Nanobody replacements against a bacterial cold-shock protein

The target is a cold-shock protein from bacteria, a small β-barrel protein of a family known for binding single-stranded nucleic acids through exposed aromatic residues. The binder is a nanobody. Residue numbers run sequentially along each chain as shown.

Target sequence: MVVGKVKWFNESKGYGFIQQEENERDIFVHYSDIEGDGFRTLNEGDSVEFEPIEGPKGLQAKNVRKV

Starting design: QVQLVESGGGPVEAGGSLRLSCAASGRINSDYFLAWFRQAPGKEREFLSVLLLKLRFTSIADSVKGRFTMSRDPAKITVYLQMNGLKPEDTAVYYCAAVNLDDVDDFLDPREFKDWGQGTQVTVSS

Modelled complex:
Amino acid sequence: MVVGKVKWFNESKGYGFIQQEENERDIFVHYSDIEGDGFRTLNEGDSVEFEPIEGPKGLQAKNVRKV
Amino acid sequence: QVQLVESGGGPVEAGGSLRLSCAASGRINSDYFLAWFRQAPGKEREFLSVLLLKLRFTSIADSVKGRFTMSRDPAKITVYLQMNGLKPEDTAVYYCAAVNLDDVDDFLDPREFKDWGQGTQVTVSS
């Protein structure tokens, strides 16, 4: 598990991007990989823990949760 | 609305390298995906790579990972596709495409891209 910051998330599209460190690749996140009940959404600026996995949309975040 | 002009294509021997450029202009800003696709004769357009201008996000297709690299000019809206280790199978028309991130659900799908260049031919001889 690593920590990053949500840079953008669109609830209508169901996806967004997380940044770990300046100058590193941003990480794709799909709403289905956000842990929790009900509204699985993120806000710009949220700090999150996640597991980075390589996938068809580049580096993807799994098991995402707010910290 | 967005104008895209590809350049840098041409004939190249197998094992060679080319760098394609795409200059974007018009109503484009940092909220855009810019992508490279290619279309070989008799085939559908194939996704190669994409980046999002406002972030450091990039993605590249498994079929060309390790050989092709997408990048951008930090000073202007120009994106590049560096192609190394070219094979005859890479022969195709290469297209640059653009779409606003609010207008796309699947940025790997060519049918969701709104603006396209005219394409540049890459021909790899054996």

Every structure and every effect on binding described here is computed; the predictions may be plausible, but none has been tested by measurement.

The starting design sits across an aromatic and lysine-rich face of the target. From the binder's CDR1, F33 rests on target F17. In CDR2, L52, L55 and F57 also cover F17, with L55 reaching K7 and D26, and F57 reaching K57. R56 lies against N23 and E24, while the S59 side chain hydrogen-bonds to the backbone of P56 and G58. In CDR3, L101 meets W8, D105 pairs with K13, F107 lies among Y15, F28 and K57, and L108 covers K57. The backbone of V104 bonds to Y15, and framework K65 forms a salt bridge with E54. Each design below is compared with the best design so far.

1. The first replacement is F57Y, in CDR2. The phenylalanine lies against target F17 and K57 through purely nonpolar contact. In silico, the new design outperforms the start and becomes the best design so far. Y57 keeps both neighbors, adds contact with D26, and its side chain hydrogen-bonds to the backbone of target K57. The likely reason is that tyrosine keeps the aromatic ring and adds a polar group that finds a partner.

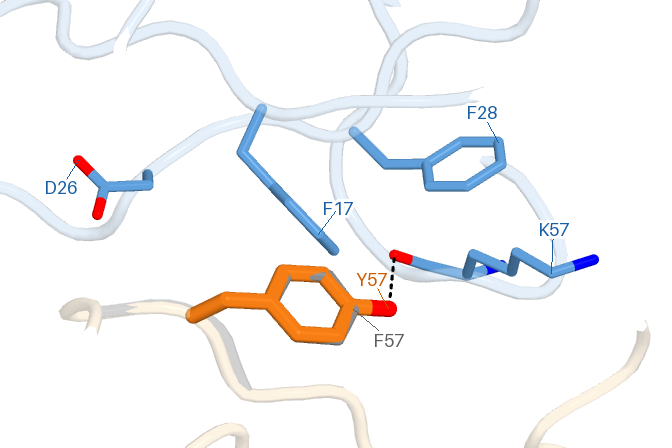
Close-up of F57Y with target residues F17, D26, F28 and K57; the old side chain is gray, the new one orange and the target's residues blue. Only one of the repeated predictions is pictured each time, with dashes for its possible hydrogen bonds; the text goes by what most predictions agree on, which may be fewer bonds.

2. Next comes D105F, in CDR3, where the aspartate forms a salt bridge with target K13. Giving up that charge pair might look costly, yet this design outperforms the best design so far and replaces it. F105 now lies against K13. Elsewhere, the backbone of L101 bonds to Y15 and binder D106 forms a salt bridge with target K57, while Y57 loses its contact with D26. Perhaps the large ring covers the carbon chain of K13 well enough to repay the lost pairing.

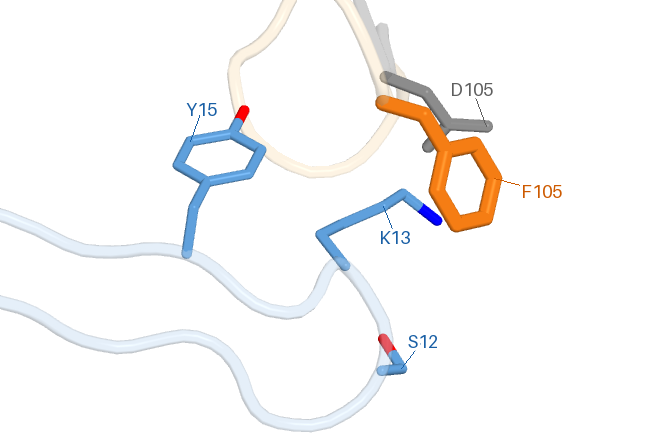
Close-up of D105F with target residues S12, K13 and Y15.

3. Two replacements arrive together: F33D in CDR1 and F107I in CDR3. F33 covers target F17, and F107 sits among Y15, F17, F28 and K57. The pair underperforms by a wide margin in silico, so neither is carried forward. The modelled complex is too uncertain to assign contacts to D33 or I107. An acid facing the nonpolar ring of F17 is a plausible problem, but the two effects cannot be separated here.

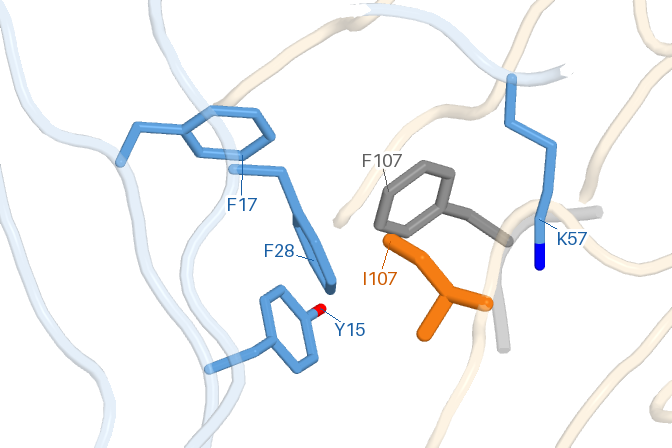
Close-up of F107I with target residues Y15, F17, F28 and K57.

4. L101E replaces a CDR3 leucine that lies against target W8 and whose backbone bonds to Y15. This design underperforms the best design so far, plainly but not drastically, and is dropped. E101 keeps both contacts, and binder L52, K54 and L55 even move onto W8. The contact pattern therefore does not explain the loss; a charged side chain may simply suit the aromatic surface of W8 less well than a nonpolar one.

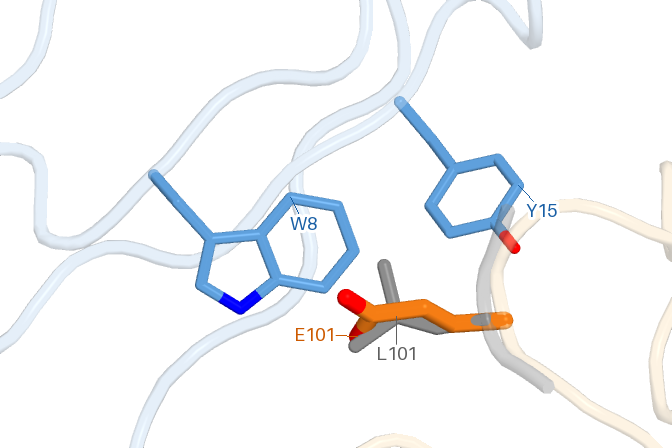
Close-up of L101E with target residues W8 and Y15.

5. Y57D returns to the CDR2 position changed first. Y57 covers target F17 and K57 and hydrogen-bonds through its side chain to the backbone of K57. With aspartate there, the design underperforms severely in silico, and the tyrosine stays. No reliable placement emerges for D57. Its small, charged side chain cannot replace the ring over F17, which probably matters more than any attraction to K57.

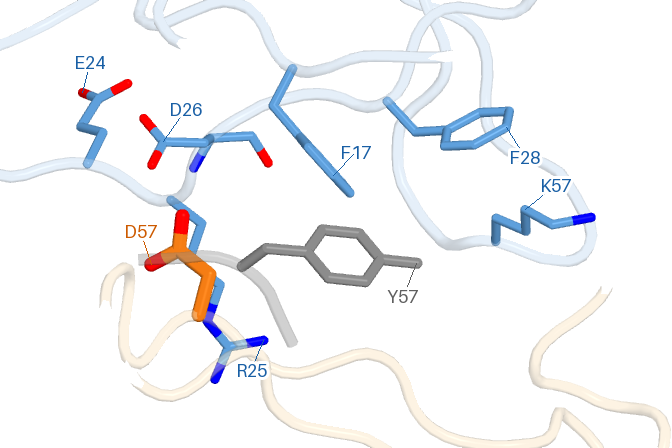
Close-up of Y57D, laid onto the earlier design's pose, with target residues F17, E24, R25, D26, F28 and K57.

6. V104D changes a CDR3 residue whose listed contact is made by its backbone, which bonds to target Y15. The result is again far below the best design so far, which stands unchanged. The predicted position of D104 is not dependable. Since aspartate also has a backbone able to make such a bond, the contacts alone do not account for the size of the loss; the added charge may be poorly tolerated in this part of the loop.

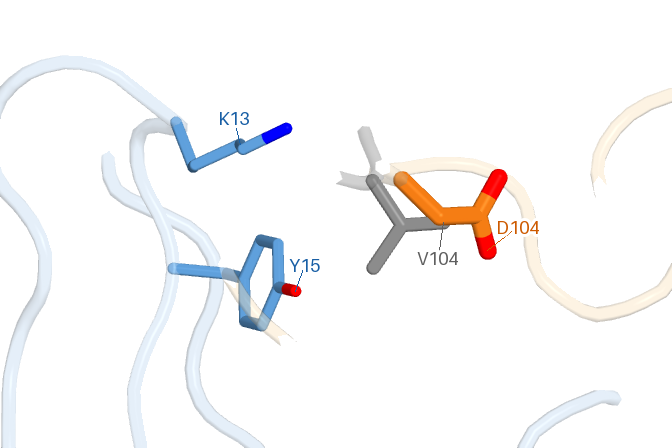
Close-up of V104D with target residues K13 and Y15.

7. In CDR2, L55D replaces a leucine nestled against target K7 and F17. The design underperforms by a large margin and is not kept, even though D55 gains a salt bridge with K7 and a hydrogen bond to W8. The acid also sits close to target D26, a like charge. F33 and F107 both leave F17, and the backbone bond between R56 and D26 disappears. Repulsion from D26 is a likely contributor, one that the attraction to K7 does not offset.

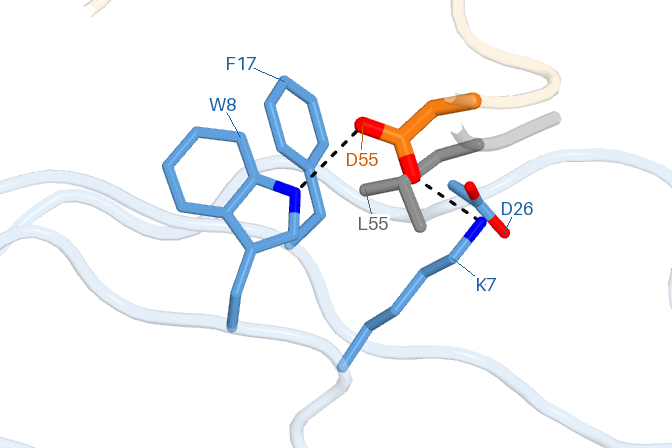
Close-up of L55D with target residues K7, W8, F17 and D26.

8. Y57F restores the original phenylalanine, now in the context of F105. The tyrosine covers target F17 and K57 and bonds through its side chain to the K57 backbone. Taking away that one hydroxyl makes the design underperform far more than its size suggests, and Y57 is retained. F57 still covers F17 and K57, but the side-chain hydrogen bond is gone, as is the backbone bond between R56 and D26. The lost polar contact is the simplest explanation.

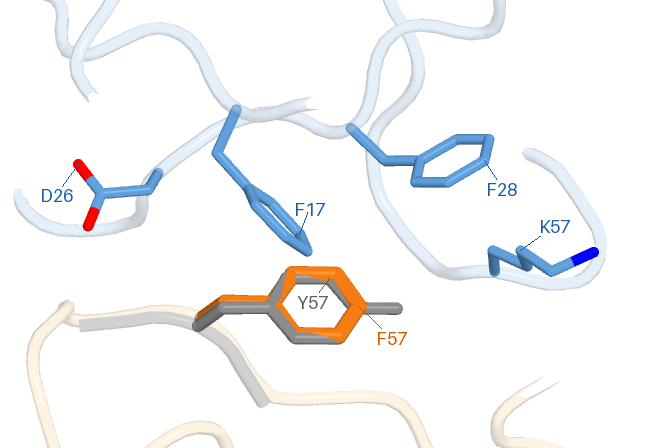
Close-up of Y57F with target residues F17, D26, F28 and K57.

9. L101I and D102Y change neighboring CDR3 residues together. L101 lies against target W8, with its backbone bonded to Y15; D102 hydrogen-bonds to N10 through its side chain and to K13 through its backbone. Together they outperform the best design so far, and both are carried forward. I101 keeps its earlier contacts and adds packing on Y15, while Y102 bonds to W8 and covers W8 and N10, still holding K13 through its backbone. Y57 also regains contact with D26. More nonpolar and aromatic surface beside W8 may help, though the pair does not show which replacement matters.

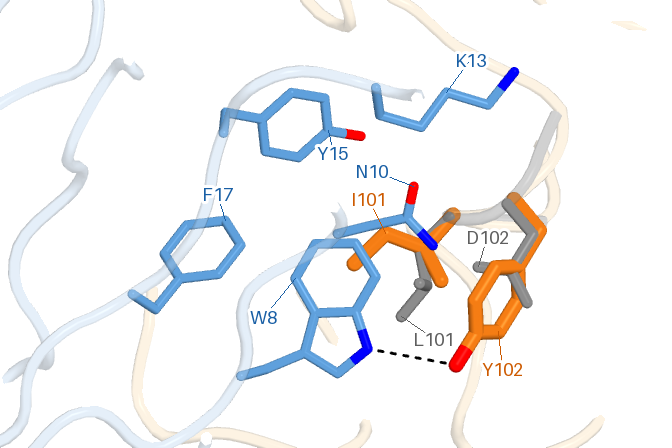
Close-up of L101I and D102Y with target residues W8, N10, K13, Y15 and F17.

10. T58W and S59A, both in CDR2, are also made together. T58 hydrogen-bonds to target R25 through its side chain; S59 bonds to the backbone of P56 and G58 and touches K57. The double replacement outperforms its predecessor in silico and becomes the best design so far. W58 spreads over R25 and bonds to it through its backbone, while A59 keeps only the contact with K57. R56 loses a bond to the E22 backbone, and Y57 again leaves D26. Tryptophan's broad ring against the arginine may outweigh these polar losses, but the contribution of each replacement remains unknown.

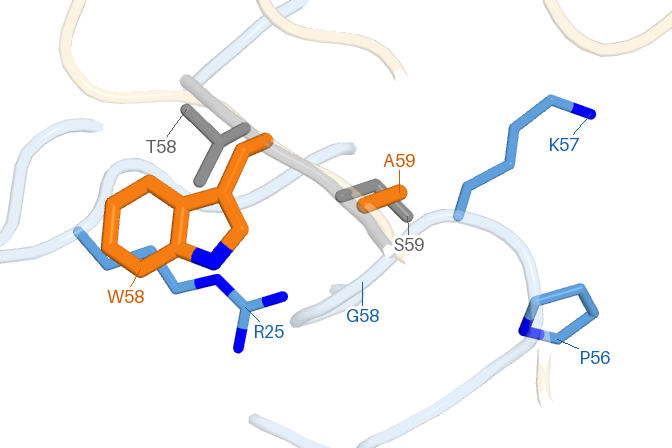
Close-up of T58W and S59A with target residues R25, P56, K57 and G58.

11. L52E in CDR2 and D106Y in CDR3 are paired next. L52 covers target F17, and binder D106 forms a salt bridge with target K57. This design falls far short of the best design so far, so both original residues stay. Neither new side chain can be placed with confidence. The pair puts a charge where a nonpolar side chain met F17 and removes the acid facing K57; either change could hurt, and the result does not divide the blame.

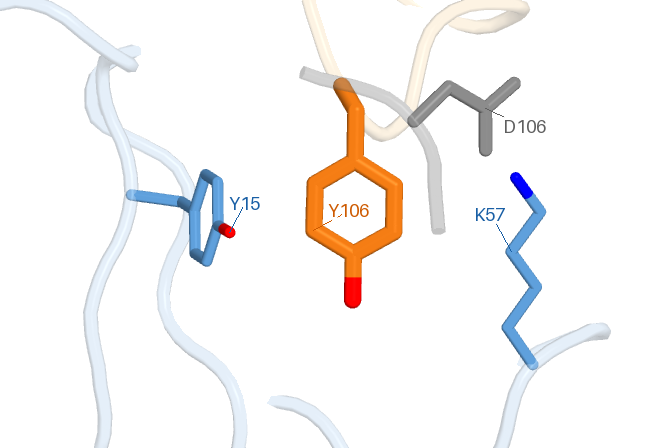
Close-up of D106Y with target residues Y15 and K57.

12. F33G acts alone on the CDR1 phenylalanine that covers target F17. It underperforms severely, and F33 is kept. Glycine holds no lasting contact with the target. The changes spread further: K65 loses its salt bridge with E54, I101 leaves Y15, and Y102 loses its bond to W8, though its backbone gains one to N10. The absent ring probably leaves F17 less well covered.

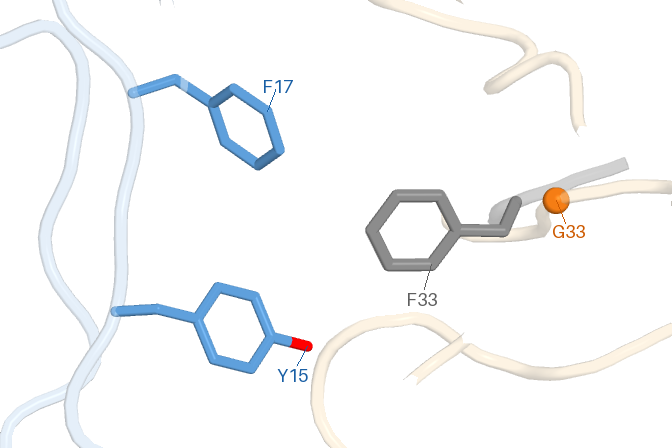
Close-up of F33G with target residues Y15 and F17.

13. Y57E and L108Q are tried together. Y57 covers target F17 and K57 and bonds to the K57 backbone; L108, in CDR3, lies against P56 and K57. In silico the design is far worse than the best design so far, which remains in place. Neither E57 nor Q108 has a dependable predicted position. Glutamate is longer than the aspartate tried earlier but still lacks an aromatic ring, a likely weakness at 57; the share due to L108Q is unresolved.

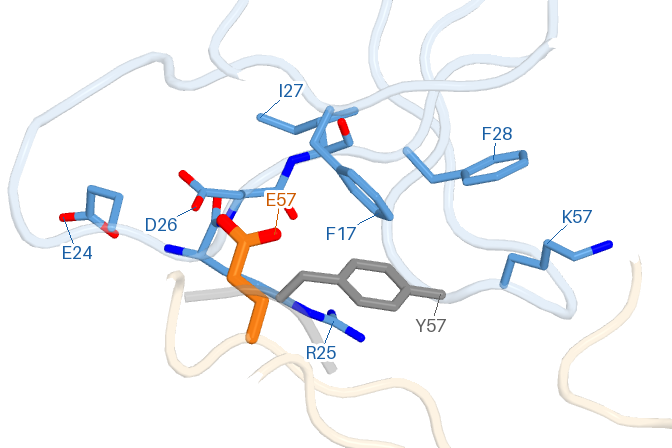
Close-up of Y57E, laid onto the earlier design's pose, with target residues F17, E24, R25, D26, I27, F28 and K57.

14. R56D in CDR2 is combined with I101W in CDR3. R56 lies against target N23 and E24 and bonds to D26 through its backbone; I101 covers W8 and Y15, with a backbone bond to Y15. The pair underperforms by a wide margin and is set aside. D56 keeps the backbone bonds but loses N23 and E24. W101 gains N10 and gives up its packing on Y15, and Y102 loses its bond to W8. An acid beside the acidic E24 and D26 is an unfavorable exchange for arginine, although W101 may share responsibility.

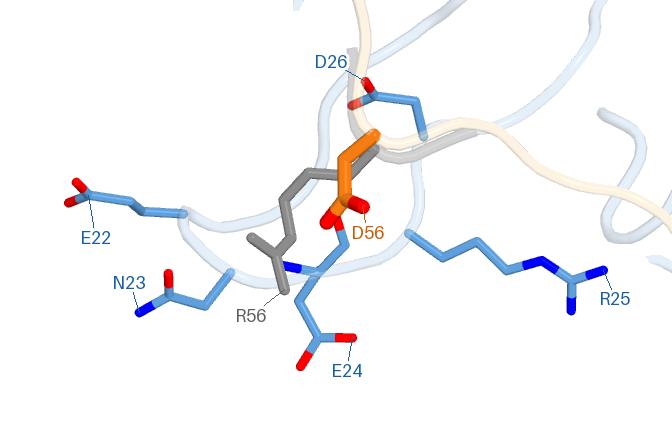
Close-up of R56D with target residues E22, N23, E24, R25 and D26.

15. W58K and F107V come as another pair. W58 covers target R25 and bonds to it through its backbone, while F107 sits among Y15, F17, F28 and K57. The design underperforms, though less severely than many others, and both aromatic residues stay. K58 makes only slight contact with R25, K57 and G58, V107 has no stable contact, and R56 leaves N23. Lysine brings a like charge toward R25 and K57, and valine is much smaller than phenylalanine; either may contribute.

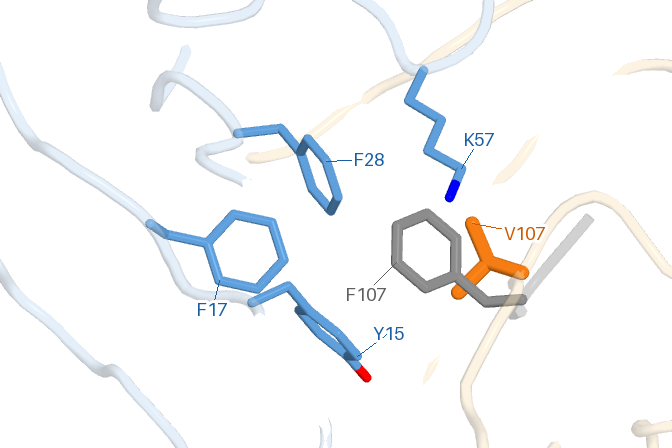
Close-up of F107V with target residues Y15, F17, F28 and K57.

16. I101V trims the CDR3 isoleucine that covers target W8 and Y15 and bonds to Y15 through its backbone. This small reduction still underperforms the best design so far, and I101 remains. V101 preserves all of those contacts, but Y102 loses its backbone bond to K13 and F107 leaves F17. The smaller side chain may fill the site less fully.

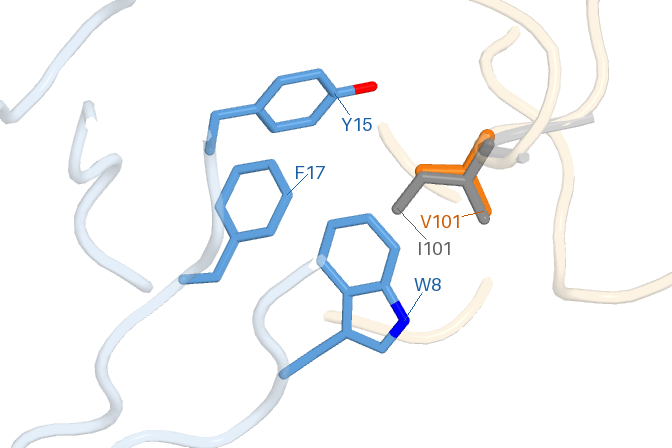
Close-up of I101V with target residues W8, Y15 and F17.

17. Y102L tests the neighboring CDR3 tyrosine, whose side chain bonds to and covers target W8 and whose backbone bonds to K13. It performs about level with the best design so far in silico, so nothing is carried forward. L102 loses the contacts with W8 but keeps the backbone bond to K13. The side-chain contacts of Y102 therefore seem to add little to the prediction.

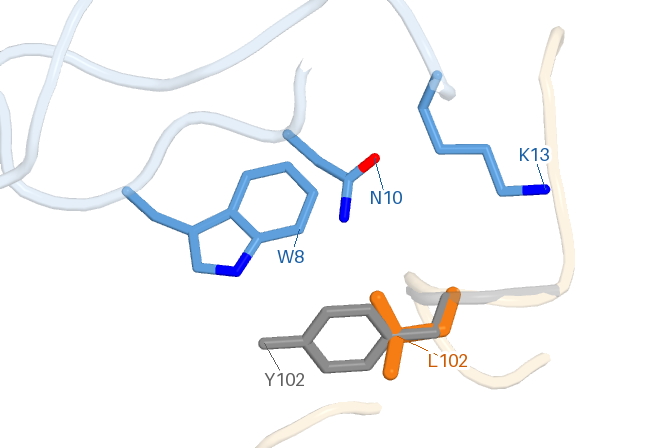
Close-up of Y102L with target residues W8, N10 and K13.

18. Y57I and F107L replace two aromatic residues together. Y57 covers target F17 and K57 and bonds to the K57 backbone; F107 contacts Y15, F17, F28 and K57. The design is far worse in prediction, and both rings are retained. No trustworthy contacts can be assigned to I57 or L107. Both replacements are nonpolar, so greasiness alone does not appear to substitute for the lost aromatic surface and the tyrosine's hydrogen bond.

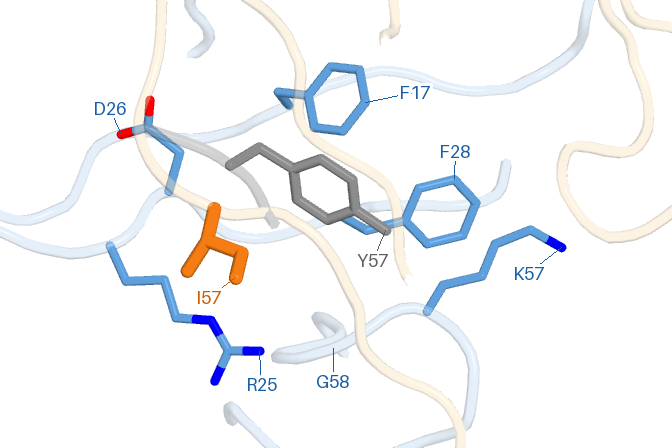
Close-up of Y57I, laid onto the earlier design's pose, with target residues F17, R25, D26, F28, K57 and G58.

19. L52I and I101K are made together. L52 covers target F17; I101 covers W8 and Y15, with its backbone bonded to Y15. The combination underperforms severely, leaving the best design so far unchanged. Neither new side chain has a reliable pose. A charged lysine in place of I101 is the more obvious liability beside two aromatic residues, but L52I cannot be cleared.

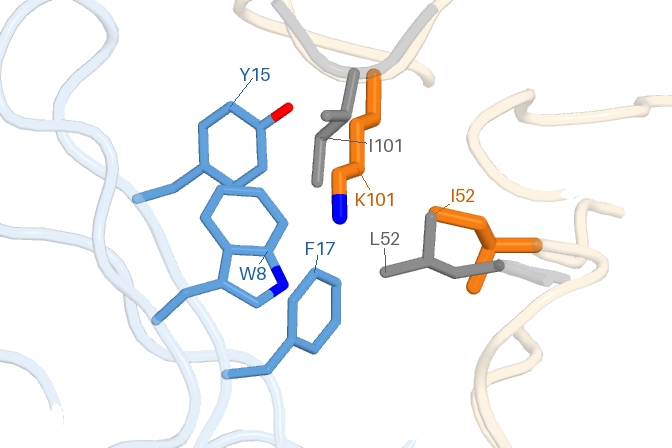
Close-up of L52I and I101K with target residues W8, Y15 and F17.

The overall best is the design reached with T58W and S59A. It also carries F57Y, D105F, L101I and D102Y, and is predicted to outperform the start by a wide margin.

Final design: QVQLVESGGGPVEAGGSLRLSCAASGRINSDYFLAWFRQAPGKEREFLSVLLLKLRYWAIADSVKGRFTMSRDPAKITVYLQMNGLKPEDTAVYYCAAVNIYDVFDFLDPREFKDWGQGTQVTVSS

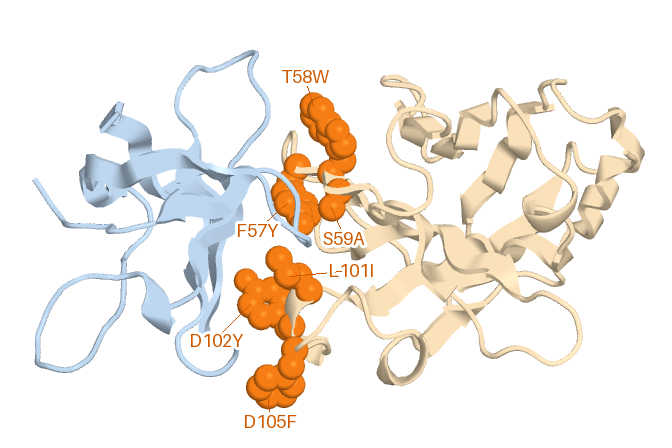
The whole final complex, with the target pale blue, the binder pale orange, and the side chains that differ from the start shown as orange spheres.

What this target wants from a binder, as far as the predictions show, is a nonpolar and aromatic center with well-placed polar contacts around it. Target F17 is the hub. The predictions favor phenylalanine at binder position 33, where glycine alone is very costly, and tyrosine at 57, where both the ring and its side-chain hydrogen bond appear to matter: phenylalanine and aspartate each fail there on their own. L55 should stay nonpolar, since an acid there meets D26. L52 and F107 also look worth keeping, but their replacements were always tested in pairs.

Beside W8 and Y15, position 101 favors a mid-sized nonpolar side chain. Isoleucine outdoes valine, and glutamate is unfavorable in the earlier leucine design; the evidence against tryptophan and lysine comes only from pairs. Position 102 is more permissive, as tyrosine and leucine perform alike. V104 should not become aspartate, even though its listed contact is through the backbone.

Around the rim, phenylalanine at 105 suits K13 better than aspartate does. Tryptophan at 58 appears suited to R25, though it arrived with S59A, and swapping it for lysine was tested only alongside F107V. Keeping R56 near the acidic E24 and D26, D106 opposite K57, and L108 against P56 and K57 is sensible, but support for each comes from paired replacements. The salt bridge between K65 and E54 was never tested directly. Above all, the predictions advise against putting acids into the surface that covers F17, or trading its aromatic rings for smaller side chains.